# A minibinder against elongation factor P

The target is elongation factor P, a bacterial translation factor, from an unclassified Candidatus Omnitrophota organism.

Target sequence, possibly a single domain: MSIGELRPSISILFNKEIYTILECEHAKLGRGSAFCRVRLKNIKTSQVLDFTVRDSDKIEEAFIERRRLQYLYHEDNIYHFIDLETYNDLVLDSSNIEDKIIWLKDNLELTGLFYNNELINLELPKSMSLKVIETDPGFKGDTVKTGTKPAKLETGITIAVPLFINVGDTIKVDTDKKEYTGRI

Starting 66-residue binder: MRPKAFYQYARNQLNIPQLEALRAEVQREKRRAKREGASPKEVRALQVQENILTILIDMKKKLAAQ

In silico complex, binder last:
Amino acid sequence: MSIGELRPSISILFNKEIYTILECEHAKLGRGSAFCRVRLKNIKTSQVLDFTVRDSDKIEEAFIERRRLQYLYHEDNIYHFIDLETYNDLVLDSSNIEDKIIWLKDNLELTGLFYNNELINLELPKSMSLKVIETDPGFKGDTVKTGTKPAKLETGITIAVPLFINVGDTIKVDTDKKEYTGRI
Amino acid sequence: MRPKAFYQYARNQLNIPQLEALRAEVQREKRRAKREGASPKEVRALQVQENILTILIDMKKKLAAQ
């Protein structure tokens, strides 16, 4: 593919690795060849790197298929999922999903990322509903309150929540930002 | 039984009424295990079986509605 086709959200195969382009800046140096400064995220390792793509670089677009999965269980470092269309059993090693493990609750539906029919990573739902299992007692009334407190959720993650949140409440959480977004 | 083997057995051998009956039995066994102070590992194994059966019941009901 050409440098002009590079844009954010495209996945590429480069140096036998798969990256997603996070940021892309096209430029031209004087009368010379065009180049693109990219911020790449390795799909398997989540490592981020900055790179300058030039016409001499060999880059292919990588097609990533997204399929609905459901998390079942894990044994040691092996995590098991069910493909919700084929109902085949699929696995990932914990090393592929370290940043996502704390979010995995029983029967969570999420997206699997596939390359050449192989499950290579996951995407969490942008918003999840999670039960608060531990936090300081909440406040009652209609007064406007400012400030937050830590709350431990059913999956073990701790986030900041409004002071009115109590143990047993179910809250909505933005999984990218790790932020409280609402109460259910 | 190991979770993979349990999944394959339940998926391939049981219809919806049989899956529902097995889930009710697993639920009863889980309650009994908790009452009798079974290890967390034993209770977790039963929870995994219940989760598998719930997914399979939903799957087969969805396919039957097509």
């Amino acid at each position: 593919m050409s440098i002009g086709e590079l844009r954010p959200s495209i996945s590429i195969l480069f140096n036998k690795e798969i990256y997603t382009i996070l940021e892309c800046e096209h430029a031209k140096l004087g009368r010379g060849s065009a180049f693109c400064r990219v911020r790449l995220k390795n799909i398997k390792t989540s490592q981020v790197l900055d790179f300058t793509v030039r016409d001499s670089d060999k880059i292919e677009e990588a097609f990533i298929e997204r399929r609905r999965l459901q998390y079942l269980y894990h044994e040691d470092n092996i995590y098991h999922f069910i493909d919700l269309e084929t109902y085949n059993d699929l696995v990932l090693d914990s090393s592929n999903i370290e940043d996502k493990i704390i979010w995995l609750k029983d029967n969570l539906e999420l997206t699997g990322l596939f390359y050449n029919n192989e499950l290579i990573n996951l995407e969490l739902p942008k918003s999840m509903s999670l039960k608060v299992i531990e936090t300081d007692p909440g406040f009652k009334g209609d007064t406007v309150k400012t400030g937050t407190k830590p709350a431990k959720l059913e999956t073990g993650i701790t986030i900041a929540v409004p002071l009115f949140i109590n143990v047993g409440d179910t809250i909505k959480v933005d999984t990218d930002k790790k932020e409280y977004t609402g109460r259910i | 039984m190991r979770p993979k083997a349990f999944y394959q057995y339940a998926r391939n051998q049981l219809n919806i009424p049989q899956l529902e009956a097995l889930r009710a039995e697993v639920q009863r066994e889980k309650r009994r295990a908790k009452r009798e102070g079974a290890s967390p590992k034993e209770v977790r194994a039963l929870q995994v079986q219940e989760n598998i059966l719930t997914i399979l019941i939903d799957m087969k009901k969805k396919l039957a509605a097509q």

The binder lays helices 1 and 3 against the target's strands. From helix 1, P3 touches target Y73, Y7 rests on I82, and Y7 and R11 hydrogen-bond to the Y87 backbone. From helix 3, R44 forms a salt bridge with target D106, while N51 hydrogen-bonds to D106 and touches N107. Binder V48 meets target Y73, I55 meets Q70 and L72, and M59 meets Y87.

All structures here, and all gains, losses and ties, are computed rather than measured. Each candidate is made from the current lead and compared with it.

## R to I at position 44, Q to K at 47, I to L at 55

With these mutations in place, the binder is predicted to fall far behind the starting design. No reliable pose emerges. Previously, R44 paired with target D106, Q47 grazed it, and I55 lay against Q70 and L72. This candidate cannot apportion the blame.

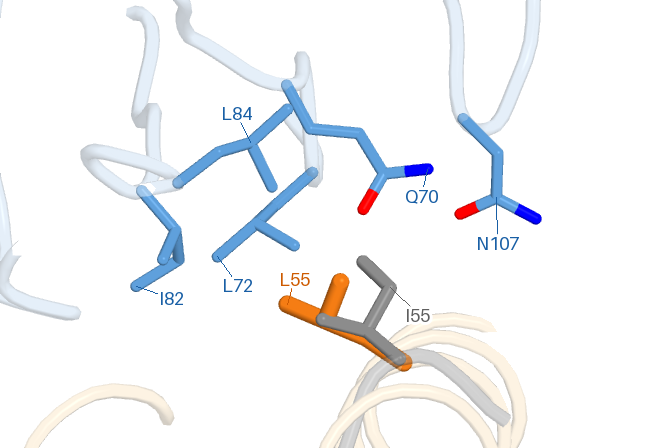
I to L at position 55 near target Q70, L72, I82, L84 and N107, with the old side chain gray, the new orange and target residues blue. In every panel, a dashed line is a polar contact in that particular model; the description keeps to bonds found in a majority of the models.

## K to H at position 4

Predicted affinity after this mutation is about unchanged. K4 only brushed target Y73 and D89, whereas H4 makes a backbone hydrogen bond with Y73 and a hydrogen bond to D89. Binder R2 also gains a salt bridge with target E75. The extra contacts bring no clear benefit, and the starting design stays.

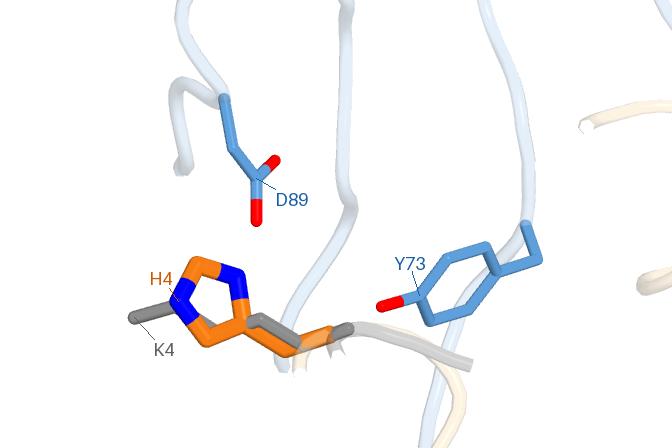
K to H at position 4, beside target Y73 and D89.

## Y to P at position 7

The proline variant is modelled as a far worse binder than the current lead, with no dependable placement. Proline probably both distorts helix 1 and forfeits tyrosine's contacts with target I82 and the Y87 backbone.

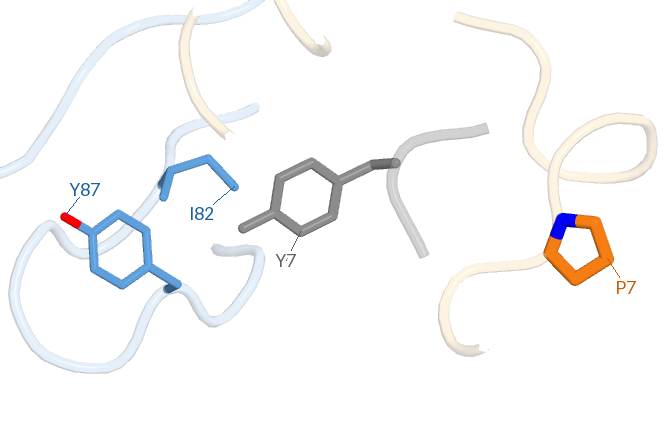
Y to P at position 7, overlaid on the earlier pose near target I82 and Y87.

## E to K at position 42

With lysine in place, the binder is predicted to roughly match the current lead, which stays. Neither side chain at this helix 3 position touches the target consistently, which may explain why reversing the charge matters little.

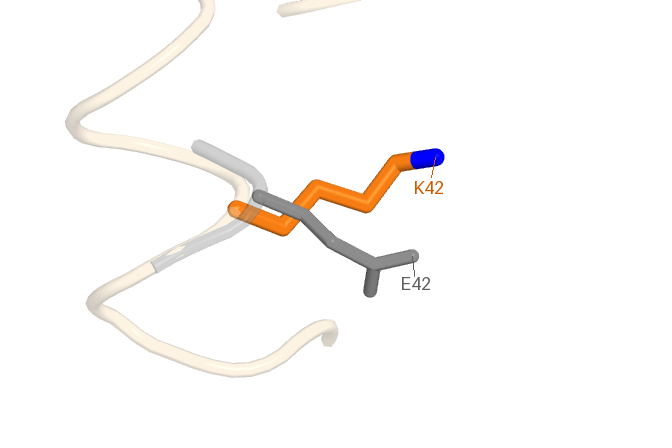
E to K at position 42, with no target residue close enough to draw.

## R to K at position 11

Computed affinity after this mutation improves, and the candidate becomes the current lead. Both residues are long, positive and hydrogen-bonded to the backbone of target Y87, so the contacts do not explain the gain.

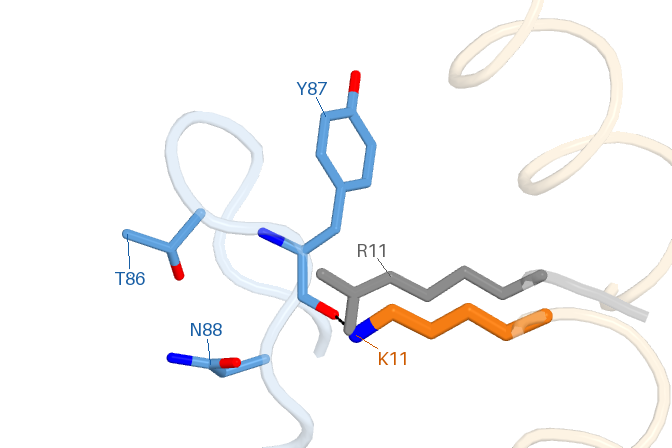
R to K at position 11, beside target T86, Y87 and N88.

## R to I at position 44

Tested alone, the isoleucine variant is a far worse predicted binder than the current lead, and its pose is uncertain. A hydrocarbon side chain cannot replace arginine's salt bridge with target D106. This loss could suffice to explain the first candidate.

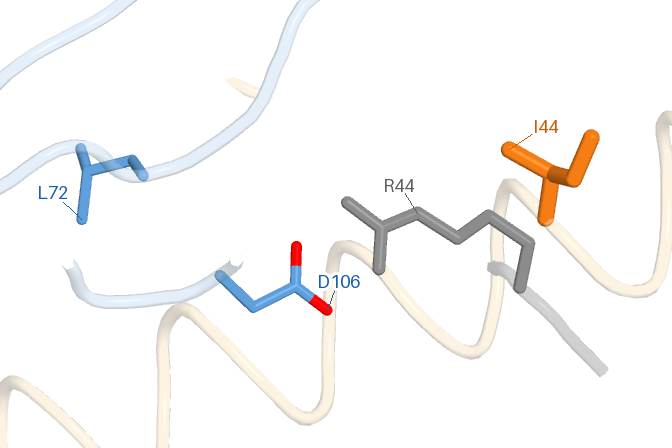
R to I at position 44, near target L72 and D106.

## I to Y at position 52

With tyrosine here in helix 3, the binder is expected to underperform the current lead badly. I52 only skimmed target Y73, yet its replacement yields no credible complex. The larger ring may crowd the interface or disturb the binder's own packing.

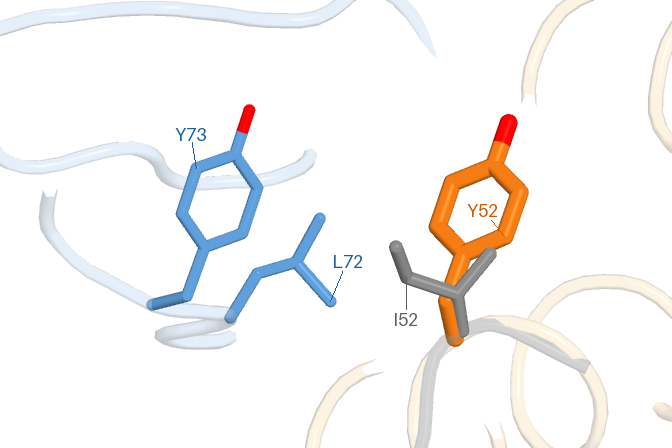
I to Y at position 52, overlaid on the earlier pose near target L72 and Y73.

## P to F at position 3, A to E at 24, I to F at 55

Predicted affinity after these mutations is reduced. F3 touches target Y73 and E75 as proline did, and position 24, in helix 2, makes no lasting contact either way. F55 keeps target Q70 and L72 and extends to I82, L84 and Y87. Broader contact evidently guarantees no gain, though no single mutation can be blamed.

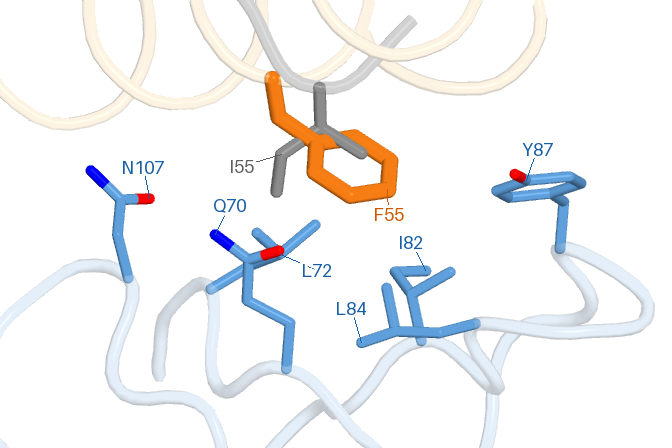
I to F at position 55, among target Q70, L72, I82, L84, Y87 and N107.

## K to Y at position 11

The tyrosine variant is computed to bind less well than the current lead. Lysine's hydrogen bond to the target Y87 backbone disappears and Y11 finds no stable partner, although binder R2 gains a salt bridge with E75. A flexible, positive side chain seems better suited to this site.

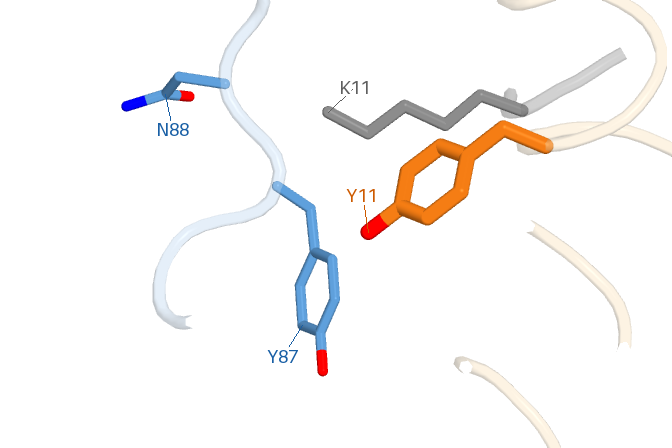
K to Y at position 11, near target Y87 and N88.

## V to A at position 48

With alanine in place, the binder is predicted to trail the current lead by a wide margin, and no convincing pose remains. V48 lay against target Y73, and a lone methyl group is probably too small to cover that ring.

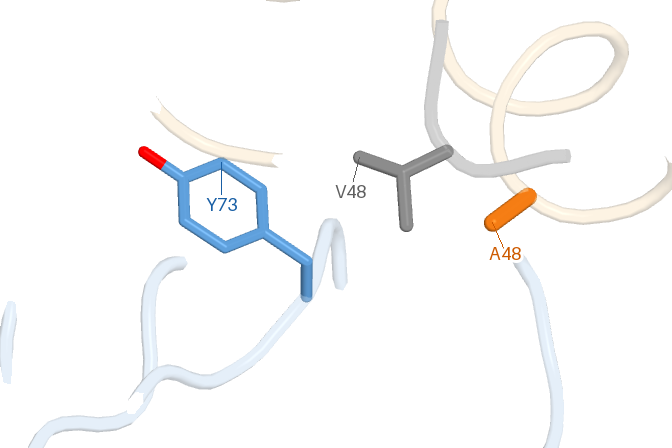
V to A at position 48, beside target Y73.

## I to N at position 55

Modelled affinity after this mutation drops sharply, and the binder cannot be placed reliably. Isoleucine offered a nonpolar surface to target Q70 and L72. Asparagine is similar in size, so its polar amide is the likely problem.

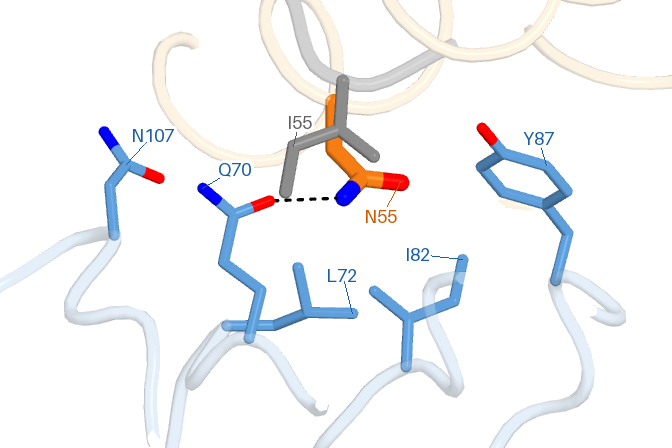
I to N at position 55, near target Q70, L72, I82, Y87 and N107.

## K to H at position 4, with K11 present

The histidine variant is a better predicted binder than the current lead and replaces it. Here K4 made a backbone hydrogen bond with target Y73. H4 hydrogen-bonds to Y73, nestles against Y73 and H80, and makes a backbone hydrogen bond with E75. Binder R2 gains contact and a salt bridge with E75, and Y7 reaches Y73 as V48 loosens from it. The same mutation was neutral alongside R11, so its value appears to depend on context.

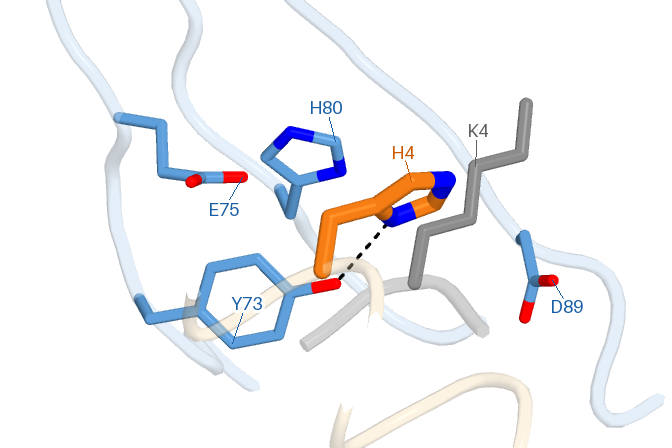
K to H at position 4, among target Y73, E75, H80 and D89.

## R to Q at position 2

With glutamine in this loop, the binder is predicted to fall well short of the current lead. R2 formed salt bridges with target E75 and D76, but neutral Q2 merely brushes E75. Binder H4 also rearranges, losing its E75 bond and its packing against Y73 while reaching D89. Arginine may therefore steady the whole N-terminal end.

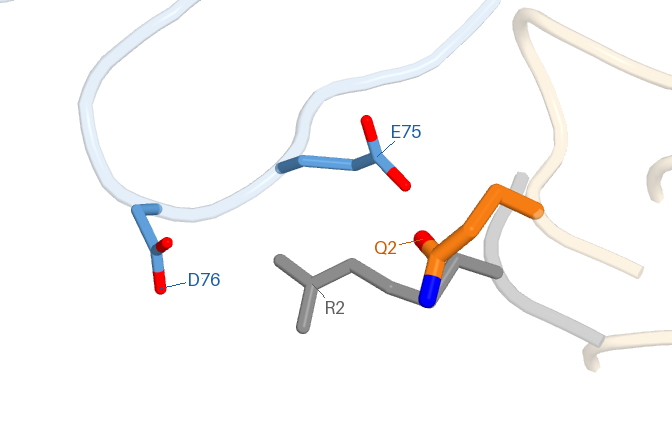
R to Q at position 2, near target E75 and D76.

## R to N at position 44

Expected affinity after this mutation is greatly reduced, with no trustworthy pose. Asparagine is polar, but short and uncharged. Together with the isoleucine result, this suggests that target D106 needs arginine's charge, reach or both.

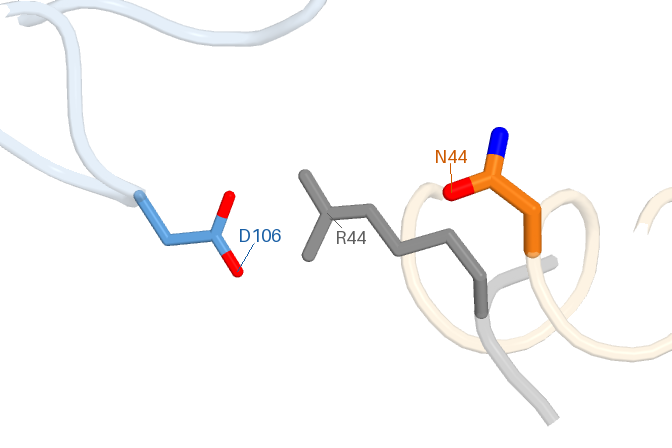
R to N at position 44, near target D106.

## R to K at position 2, Q to N at 8, R to N at 44

This variant is modelled as a far worse binder than the current lead, and its pose shifts. K2 keeps the salt bridge with target E75 but not D76, N8 loses glutamine's hydrogen bond to D89, and N44 scarcely reaches D106. Binder H4 loses hydrogen bonds to Y73 and E75. Since N44 is damaging alone, the other mutations cannot be judged.

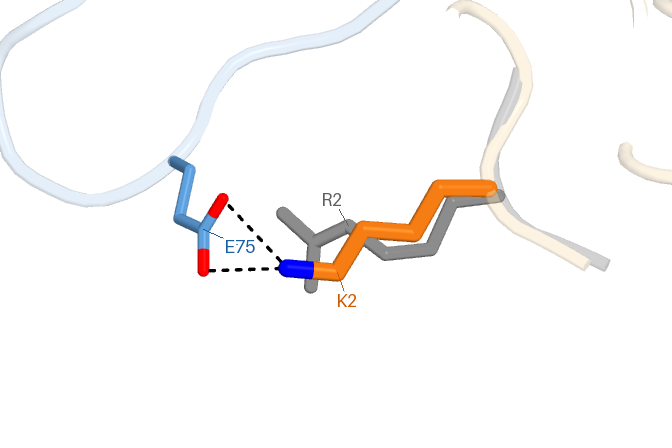
R to K at position 2 near target E75, with the old binder overlaid on the new pose.

## L to F at position 63

With phenylalanine near the end of helix 3, the binder is predicted to underperform the current lead. Both side chains rest on target Y87, but target D89 loses its hydrogen bond from binder Y7 and its salt bridge from K11. The bulkier ring may nudge helix 1 out of position.

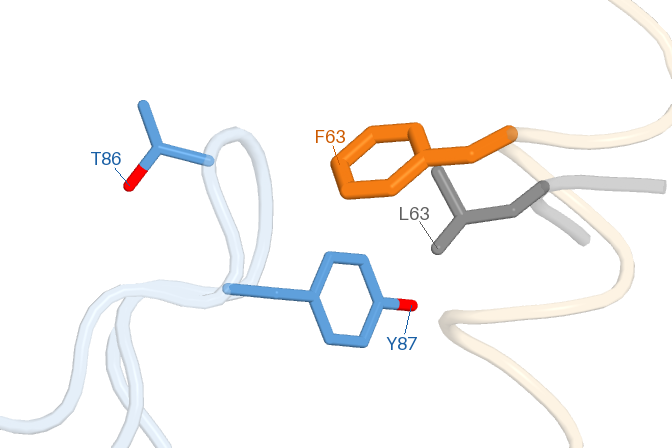
L to F at position 63, beside target T86 and Y87.

## K to R at position 11, V to L at 48, I to V at 55

Predicted affinity after these mutations improves, making this candidate the current lead. R11 keeps lysine's bonds to target D89 and the Y87 backbone. L48 presses against target Y73, which V48 had come to touch only lightly, and the smaller V55 still meets Q70, L72 and N107. Binder N51 trades packing against N107 for a backbone hydrogen bond. Better coverage of Y73 is a plausible contributor, but no mutation can be credited separately.

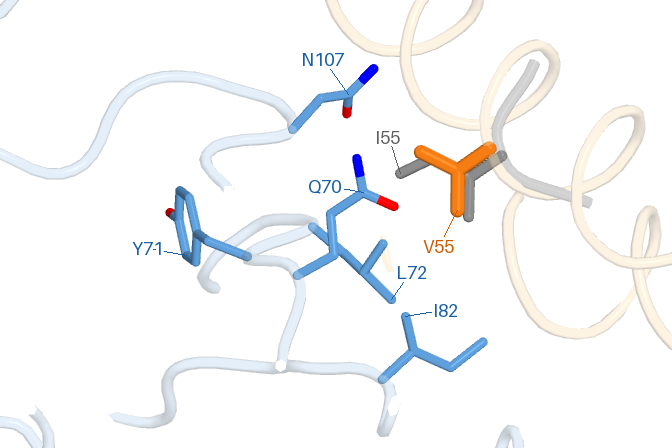
I to V at position 55, among target Q70, Y71, L72, I82 and N107.

## What the target asks of a binder

That candidate is the best overall, with a confidently modelled interface and far better predicted binding than the start. It carries H4, L48 and V55, with position 11 back at arginine.

Final sequence: MRPHAFYQYARNQLNIPQLEALRAEVQREKRRAKREGASPKEVRALQLQENILTVLIDMKKKLAAQ

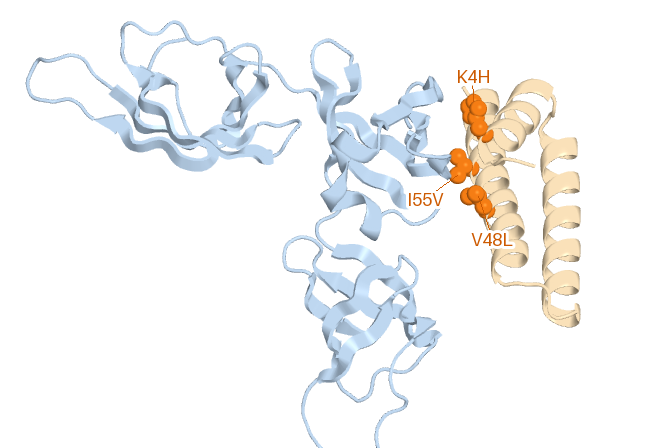
The final complex, with the target pale blue, the binder pale orange and side chains that differ from the start as orange spheres.

The predictions favor long, positive side chains facing the target's acidic residues: binder R2 at E75, R44 at D106, and arginine or lysine at position 11 by D89 and the Y87 backbone. Hydrogen bonds from binder H4 to Y73 and E75, Y7 to D89, and N51 to D106 and N107 complete the polar network.

They also favor moderately sized aliphatic residues on helix 3. Binder L48 and I52 join P3, H4 and Y7 around target Y73, V55 covers Q70 and L72, and M59 and L63 lie against Y87.

They disfavor neutral replacements at binder positions 2, 11 and 44, proline at 7, alanine at 48, asparagine at 55, and aromatic rings at 52 and 63.